Minibinder design against small ribosomal subunit protein bS6

The target was small ribosomal subunit protein bS6 from Alphaproteobacteria.

Target sequence: MNLYETVYIIKQDVRPEELKPIEEKFENLLRLKKSSIEYKENWGLRNLAYKINKNKKGYYYFLVHNSDPDAVLELERNFKINENIIRFLTTKTNKIPKEPTPIMKAKIDKENTDRSTQEVELNEKEAK

Starting binder sequence: QRYIRLDDPADVPLALMLLQNSGGKVKMEEKQEGDNVRVRFTFRDKDDPGEEIVLEALVTKSELQEYLPAFLAAIQ

Predicted starting complex, target first:
């Protein structure tokens, strides 16, 4: 058993209601291989670093899992054959995140800013 | 010292995203190897600053020109 980080990217043209079944498929595959999923984040729809098969964006998923190396091989084999997965990578790690990743923090901050912008900036004017 | 060698240089931006989750500073180096360039990224682990993480990929000169903007954007 080793600790791994995996990121994978789902094609931008996958319907939103189909995203959860795809995510669950890979998580269930890990569970069948006796892996444990220790942490996960959904980074959302993001620009790719470069265009892949006319895609400019993709849905990014991040997970940390305890797995045997054969479970990682099987996971990545299943990524390769799934037409909805455009890229993926797994690396060894020695730690489980204790707080949201920088990417996830930026996503959370944007969502909070959109909801609560109206009141916070008015309070700064009183402090002058 | 942790060492990660990538067979597909197109994976470098994802690898950089994963490694930067651990924090620390990134250095990028290039070394000519015939018609190819070995690109190396060195990270210092935030939780174990005596340990370096080294990410490497071998690219052609043509691939380097194609990928370099993405590599630089990934390390800011």
């Amino acid at each position: 058993m080793n600790l791994y980080e995996t990121v994978y990217i789902i094609k931008q043209d996958v319907r939103p209601e189909e995203l959860k079944p795809i995510e669950e498929k890979f998580e269930n595959l890990l569970r069948l291989k006796k892996s444990s999923i220790e942490y996960k984040e959904n980074w959302g729809l993001r620009n790719l670093a470069y265009k892949i098969n006319k895609n400019k964006k993709g849905y990014y998923y991040f997970l940390v899992h305890n797995s045997d190396p054969d479970a990682v091989l099987e996971l990545e084999r299943n990524f390769k054959i799934n037409e909805n997965i455009i890229r993926f990578l797994t690396t060894k790690t020695n730690k489980i995140p204790k707080e949201p990743t920088p990417i996830m923090k930026a996503k959370i901050d944007k969502e909070n800013t959109d909801r609560s912008t109206q009141e916070v900036e008015l309070n700064e004017k009183e402090a002058k | 010292q942790r060492y990660i060698r990538l067979d597909d240089p197109a994976d470098v931006p994802l690898a950089l995203m994963l490694l930067q989750n651990s924090g620390g500073k990134v250095k990028m180096e290039e070394k000519q190897e015939g018609d190819n360039v070995r690109v190396r990224f060195t990270f210092r682990d935030k939780d174990d600053p005596g340990e370096e993480i080294v990410l490497e990929a071998l690219v052609t000169k043509s691939e380097l020109q194609e990928y370099l903007p993405a590599f630089l954007a990934a390390i800011q």

All structures and binding effects described here are computed predictions, which only experiments could confirm.

The first mutant combined Arg2Pro and Ala15Asn and was predicted to bind far more weakly than the starting design, which remained the baseline. Binder Arg2 had hydrogen-bonded to the backbone of target Lys92, while Ala15 only grazed target Leu89. Proline may have disrupted the binder's first strand, but the mutant could not be placed reliably on the target.

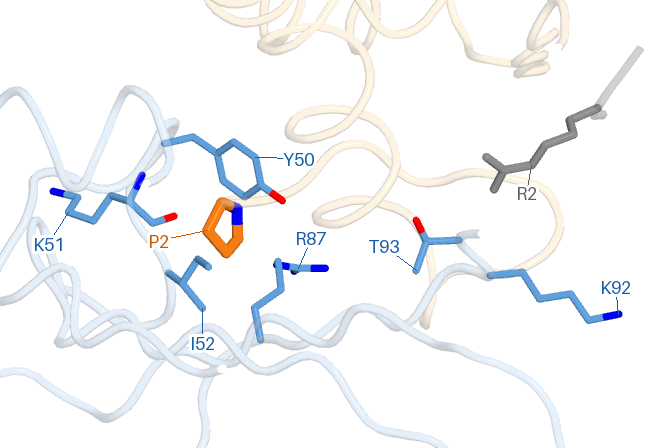
Arg2Pro laid onto the earlier design's pose near target Arg87, Lys92 and Thr93, with the old side chain gray, the new one orange and target residues blue. These views use one predicted model apiece and draw its polar contacts as dashes; the description keeps to bonds found in a majority of the models.

Pro13Leu, in the binder's first helix, was predicted to stabilize the complex and became the baseline. Proline had rested against target Ala49 and Tyr50, and leucine kept the Ala49 contact. Further along, binder Asn21 gained hydrogen bonds to target Thr101 and the Ile103 backbone, although Ala10 lost its backbone bond to target Tyr50. Removing a proline may have let the helix settle better.

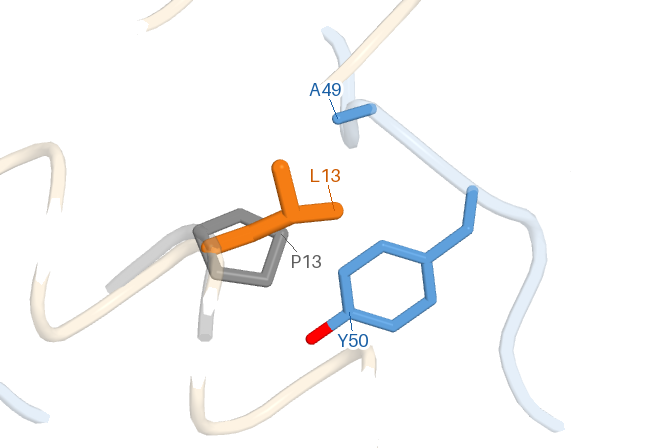
Pro13Leu beside target Ala49 and Tyr50.

With Leu13Gln, Leu14Tyr and Ala15Pro together, predicted affinity decreased sharply, and the mutant was dropped. Binder Leu13 had touched target Ala49, and Leu14 had lain against target Val7, Arg87, Phe88 and Leu89. No dependable binding arrangement emerged. Added polarity, extra bulk and a proline within the helix were all plausible causes.

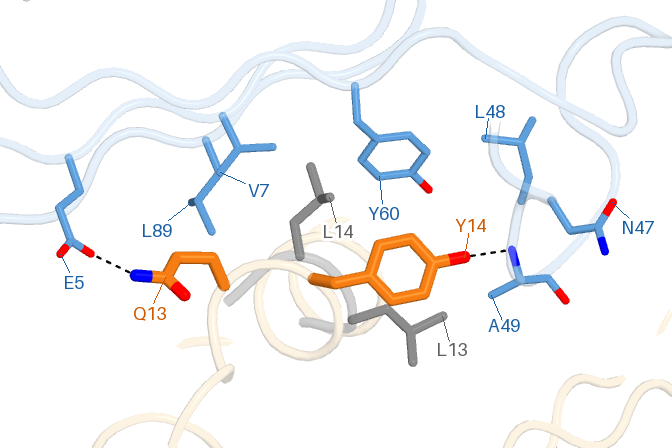
Leu14Tyr and Leu13Gln near target Val7, Ala49, Tyr60 and Leu89.

Ala10Gly scored below the baseline. The binder's alanine had packed against target Tyr50 and Arg87, whereas glycine barely reached Arg87, and binder Arg2 also lost its bond to target Lys92. The missing methyl group probably cost both packing and helix stability, so alanine stayed.

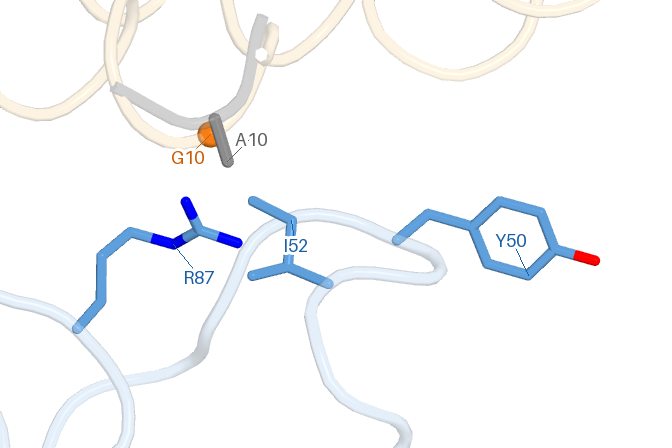
Ala10Gly with target Tyr50, Ile52 and Arg87.

Ala10Gln with Tyr67Phe left predicted affinity essentially unchanged and was not adopted. Binder Gln10 reached target Ile9, Leu48, Ala49, Ile52 and Arg87, hydrogen-bonding to Tyr60 and the Ala49 backbone. Residue 67, in the binder's second helix, shifted from target Tyr50 to Ala49. Losses elsewhere, including the salt bridge from binder Asp11 to target Arg87, may have offset the new contacts.

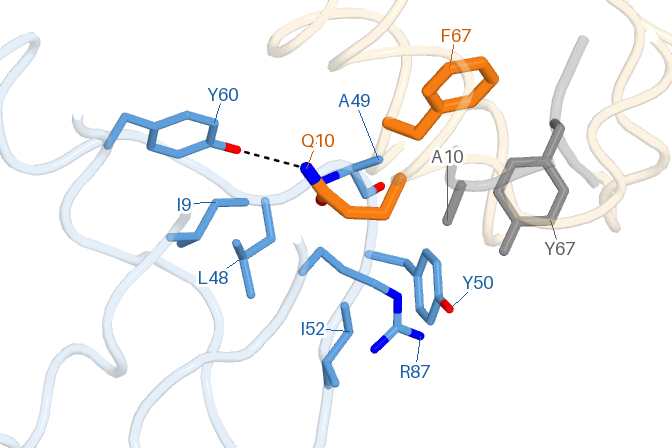
Ala10Gln and Tyr67Phe among target Ile9, Ala49, Tyr50, Ile52, Tyr60 and Arg87.

The combination of Met17Trp, Asn21Val and Tyr67Ile was predicted to destabilize the complex severely and was discarded. Binder Met17 had fitted among target Trp43, Arg46, Tyr60 and Ile103, Asn21 had bonded to target Thr101 and Ile103, and Tyr67 had leaned on target Tyr50. Rigid tryptophan might not fit where flexible methionine did, and valine has no side-chain hydrogen bonds to offer. Without a trustworthy model of the complex, these remained guesses.

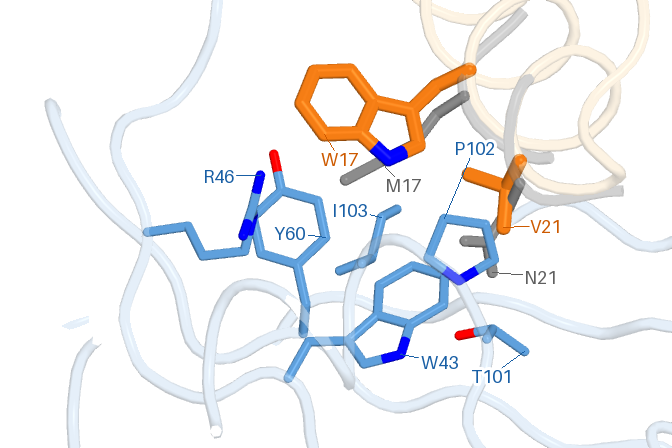
Asn21Val and Met17Trp laid onto the earlier design's pose, near target Trp43, Tyr60, Thr101 and Ile103.

A mutant carrying Ile4Tyr and Ser22Arg was predicted to bind more tightly and became the baseline. Binder residue 4 had no lasting target contact in either form. Ser22 had made a backbone hydrogen bond to target Lys95, whereas the long, positive arginine formed a salt bridge with target Glu5, bonded to Thr91 and the Lys92 backbone, and packed on Thr93. This made Arg22 the likelier contributor. Binder Arg2 again lost its bond to Lys92, which therefore seemed dispensable.

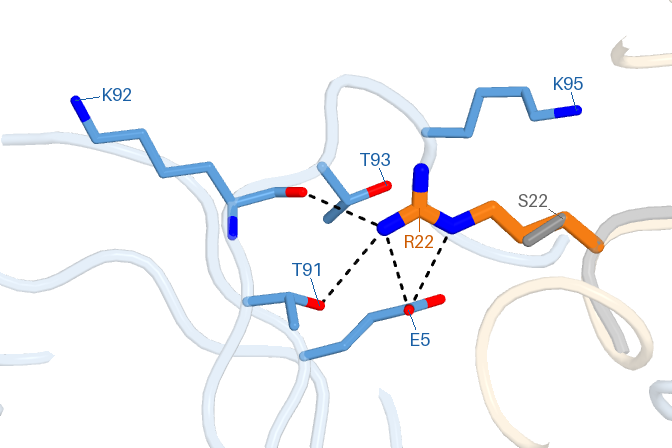
Ser22Arg with target Glu5, Thr91, Lys92, Thr93 and Lys95.

Leu13Ile made no clear difference to predicted binding, and leucine was retained. In this baseline, binder Leu13 touched both target Ala49 and Tyr50, while isoleucine touched only Ala49. The position appeared to accept either aliphatic shape.

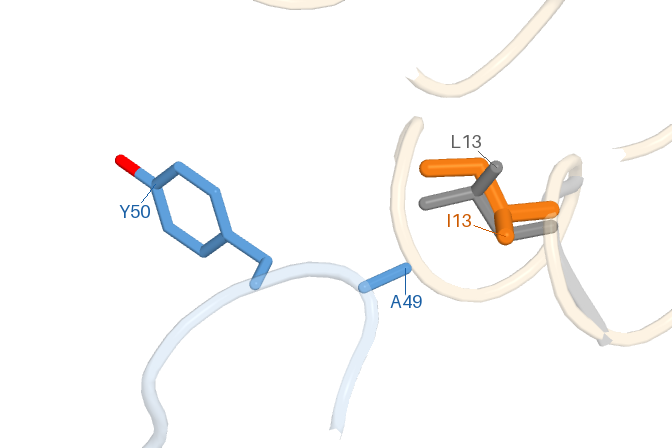
Leu13Ile beside target Ala49 and Tyr50.

Arg2Ser, Ala10Thr and Arg22Gln together scored far below the baseline, yielding no convincing bound structure. Binder Arg2 had only brushed target Lys92, but Ala10 had packed on target Tyr50 and Arg87, and Arg22 had paired with target Glu5. Neutral glutamine cannot form that salt bridge, and branched threonine suits helices less well, though neither effect was isolated.

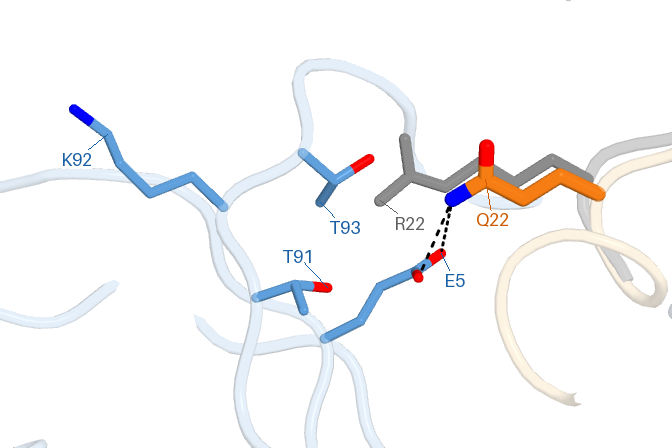
Arg22Gln near target Glu5, Thr91, Lys92 and Thr93.

Predicted affinity also decreased steeply with Leu18Tyr, Glu51Asn and Tyr67Phe, and the baseline stood. Binder Leu18 had sat on target Val7 and Phe62, Glu51 had hardly touched target Asn94, and Tyr67 had met target Tyr50. The mutant's position on the target was uncertain. Since an earlier mutant had tolerated Phe67, crowding of the hydrophobic patch by Tyr18 was a reasonable suspicion.

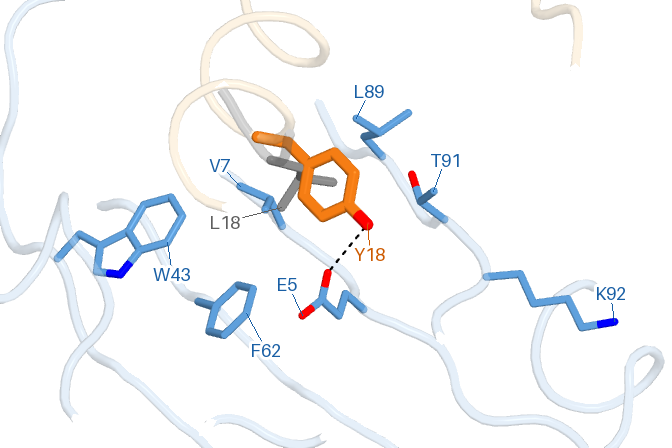
Leu18Tyr near target Glu5, Val7, Phe62 and Leu89.

Arg22Ala on its own was predicted to destabilize the complex. Alanine gave up the contacts with target Glu5, Thr91, Lys92 and Thr93 and only skimmed Lys95. At target Tyr50, binder Glu66 gained a hydrogen bond while Ala10 and Leu13 lost their packing. This single replacement supported the value of the arginine, which was kept.

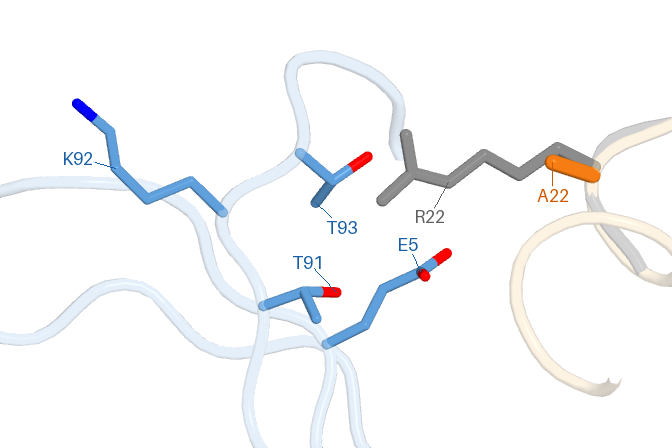
Ala replacing Arg22 near target Glu5, Thr91, Lys92 and Thr93.

Ala10Gln, Ala57Ile and Val59Ile together increased predicted affinity, and all were carried into the baseline. Binder Gln10 exchanged alanine's contact with target Tyr50 for Ile52 and added a hydrogen bond to Arg87. Binder Glu66 now packed on and bonded to Tyr50, as Leu13 left it. Positions 57 and 59, in the binder's fourth strand, had no persistent target contact before or after, but the isoleucines may have firmed up the fold. Credit could not be assigned to glutamine alone.

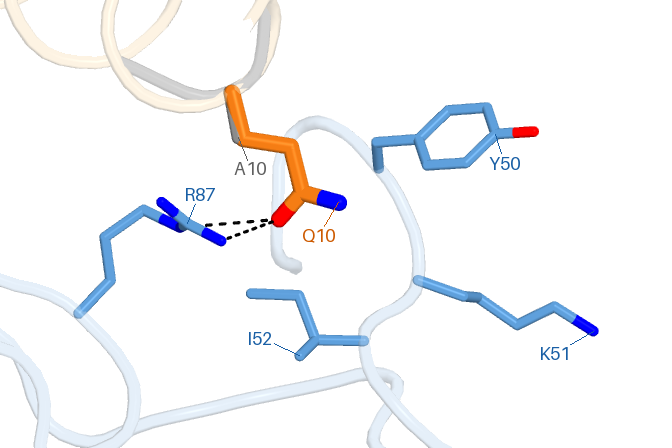
Ala10Gln with target Tyr50, Lys51, Ile52 and Arg87.

Lys25Thr with Glu51Asp scored about level with the baseline and was set aside. Binder residue 25 made no regular contact with the target in either form, and shortening Glu51 removed only a marginal contact with target Asn94. Neither side chain appeared to contribute much.

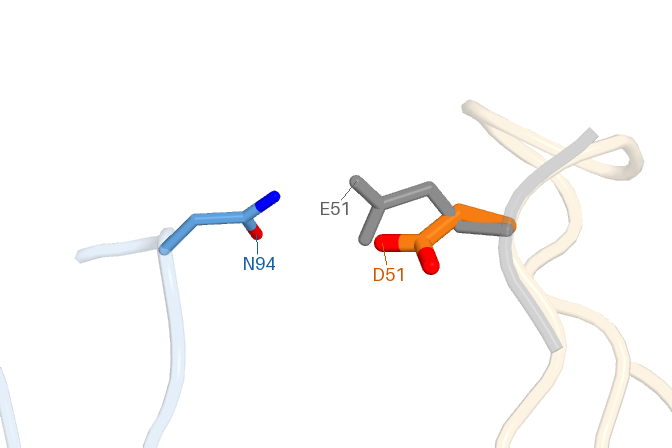
Glu51Asp near target Asn94.

The mutant with Gln10Phe and Arg22Lys was predicted to bind more weakly and was not kept. Binder Phe10 added packing against target Ile9 and Leu48 but could not hydrogen-bond to Arg87. Lys22 preserved the salt bridge with target Glu5 and bonded to Thr93, yet lost the bonds to Thr91 and Lys92. Binder Glu66 also lost its bond to target Tyr50. Extra hydrophobic contact and a conserved charge seemingly did not make up for those polar interactions.

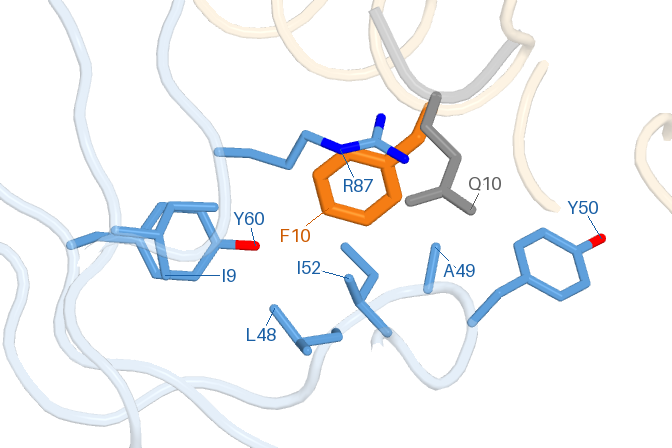
Gln10Phe among target Ile9, Leu48, Ile52 and Arg87.

Leu6Tyr, Lys61Glu and Tyr67Phe decreased predicted affinity, leaving the baseline in place. Binder Tyr6 made only a faint new contact with target Leu89, residue 61 had no stable contact either way, and Phe67 still packed on target Tyr50. Binder Asp8 and Pro9 now met Tyr50 too, but Glu66 lost its bond to it, and Gln10 and Asp11 lost their polar links to target Arg87. That rearrangement may have caused the decline.

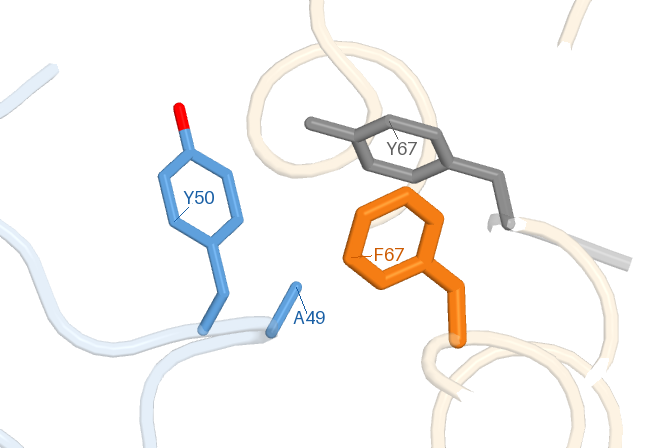
Tyr67Phe beside target Ala49 and Tyr50.

Asp8Trp with Leu18Ile was predicted to destabilize the complex and was rejected. Tryptophan in the binder's loop removed a salt bridge with target Arg87 and scarcely touched that residue, and binder Gln10 lost its bond to Arg87 as well. Binder Ile18 kept target Val7 but traded Phe62 for Leu89. Either the lost charge or the altered packing could have been responsible.

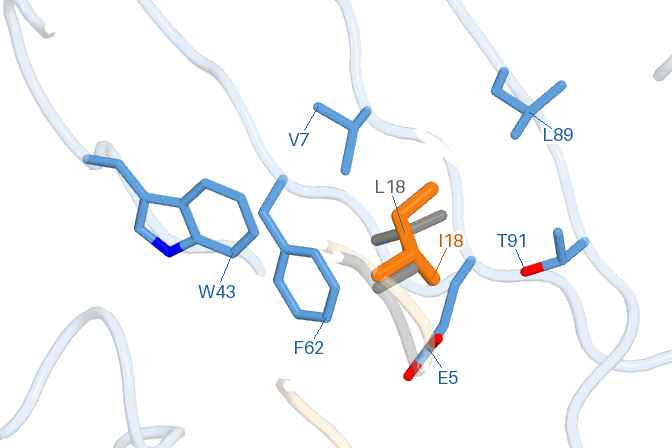
Leu18Ile near target Val7, Phe62 and Leu89.

Arg2Glu, Glu51Asp and Tyr67Phe together scored below the baseline. Binder residues 2 and 51 lost slight contacts with target Lys92, Thr93 and Asn94, while Phe67 stayed on target Tyr50. Again binder Asp8 and Pro9 engaged Tyr50 as Gln10 and Asp11 lost their links to target Arg87, and Asn21 lost its bond to target Thr101. The Asp11 salt bridge vanished in every reliably modelled Phe67 mutant, which suggested an indirect role for the tyrosine hydroxyl, although Tyr67Phe was never tested alone.

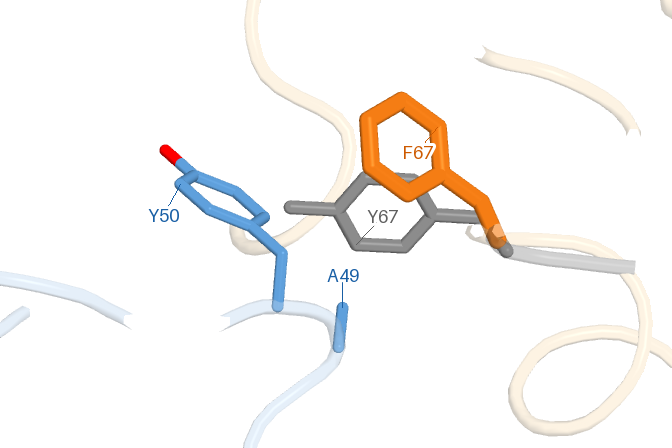
Tyr67Phe near target Ala49 and Tyr50, with the old binder laid onto the new pose.

The best design carried Ile4Tyr, Ala10Gln, Pro13Leu, Ser22Arg, Ala57Ile and Val59Ile. It was predicted to bind far more tightly than the starting design, and its interface was modelled with confidence.

Final binder sequence: QRYYRLDDPQDVLLALMLLQNRGGKVKMEEKQEGDNVRVRFTFRDKDDPGEEIVLEILITKSELQEYLPAFLAAIQ

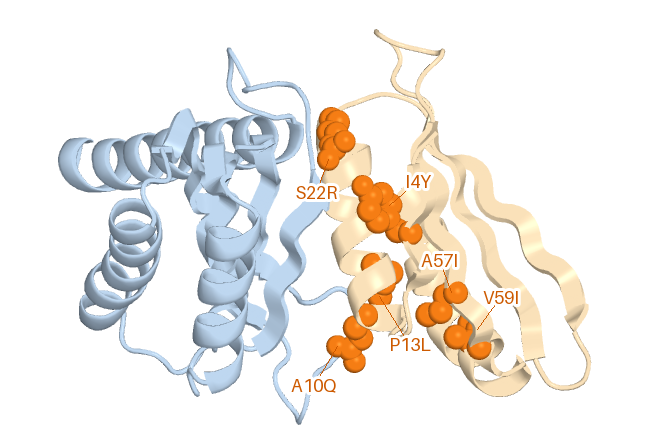
The whole final complex, with the target pale blue, the binder pale orange and side chains that differ from the start as orange spheres.

Overall, the predictions favored a first helix with a hydrophobic face and polar anchors at both ends. Binder Leu14 and Leu18 covered target Val7, Phe62 and Leu89, Met17 fitted against target Trp43, Tyr60 and Ile103, and leucine or isoleucine at 13 served at target Ala49. At one end, target Arg87 was best met by acidic Asp8 and Asp11 and hydrogen-bonding Gln10. At the other, binder Asn21 bonded to target Thr101 and Ile103, and Arg22 supplied charge and hydrogen bonds around target Glu5, Thr91 and Lys92. Binder Glu66 and Tyr67 held target Tyr50, while Asp45 and Asp47, which were never varied, paired with target Lys95.

The predictions argued against proline at binder position 13, glycine at 10 and alanine at 22. With less certainty, because the replacements came in groups, they also disfavored large aromatics at 8, 10, 14, 17 and 18, prolines at 2 and 15, and changes at 21, 22 or 67 that removed hydrogen-bonding groups. Additional packing was generally not favored when it came at the expense of the polar contacts with target Arg87.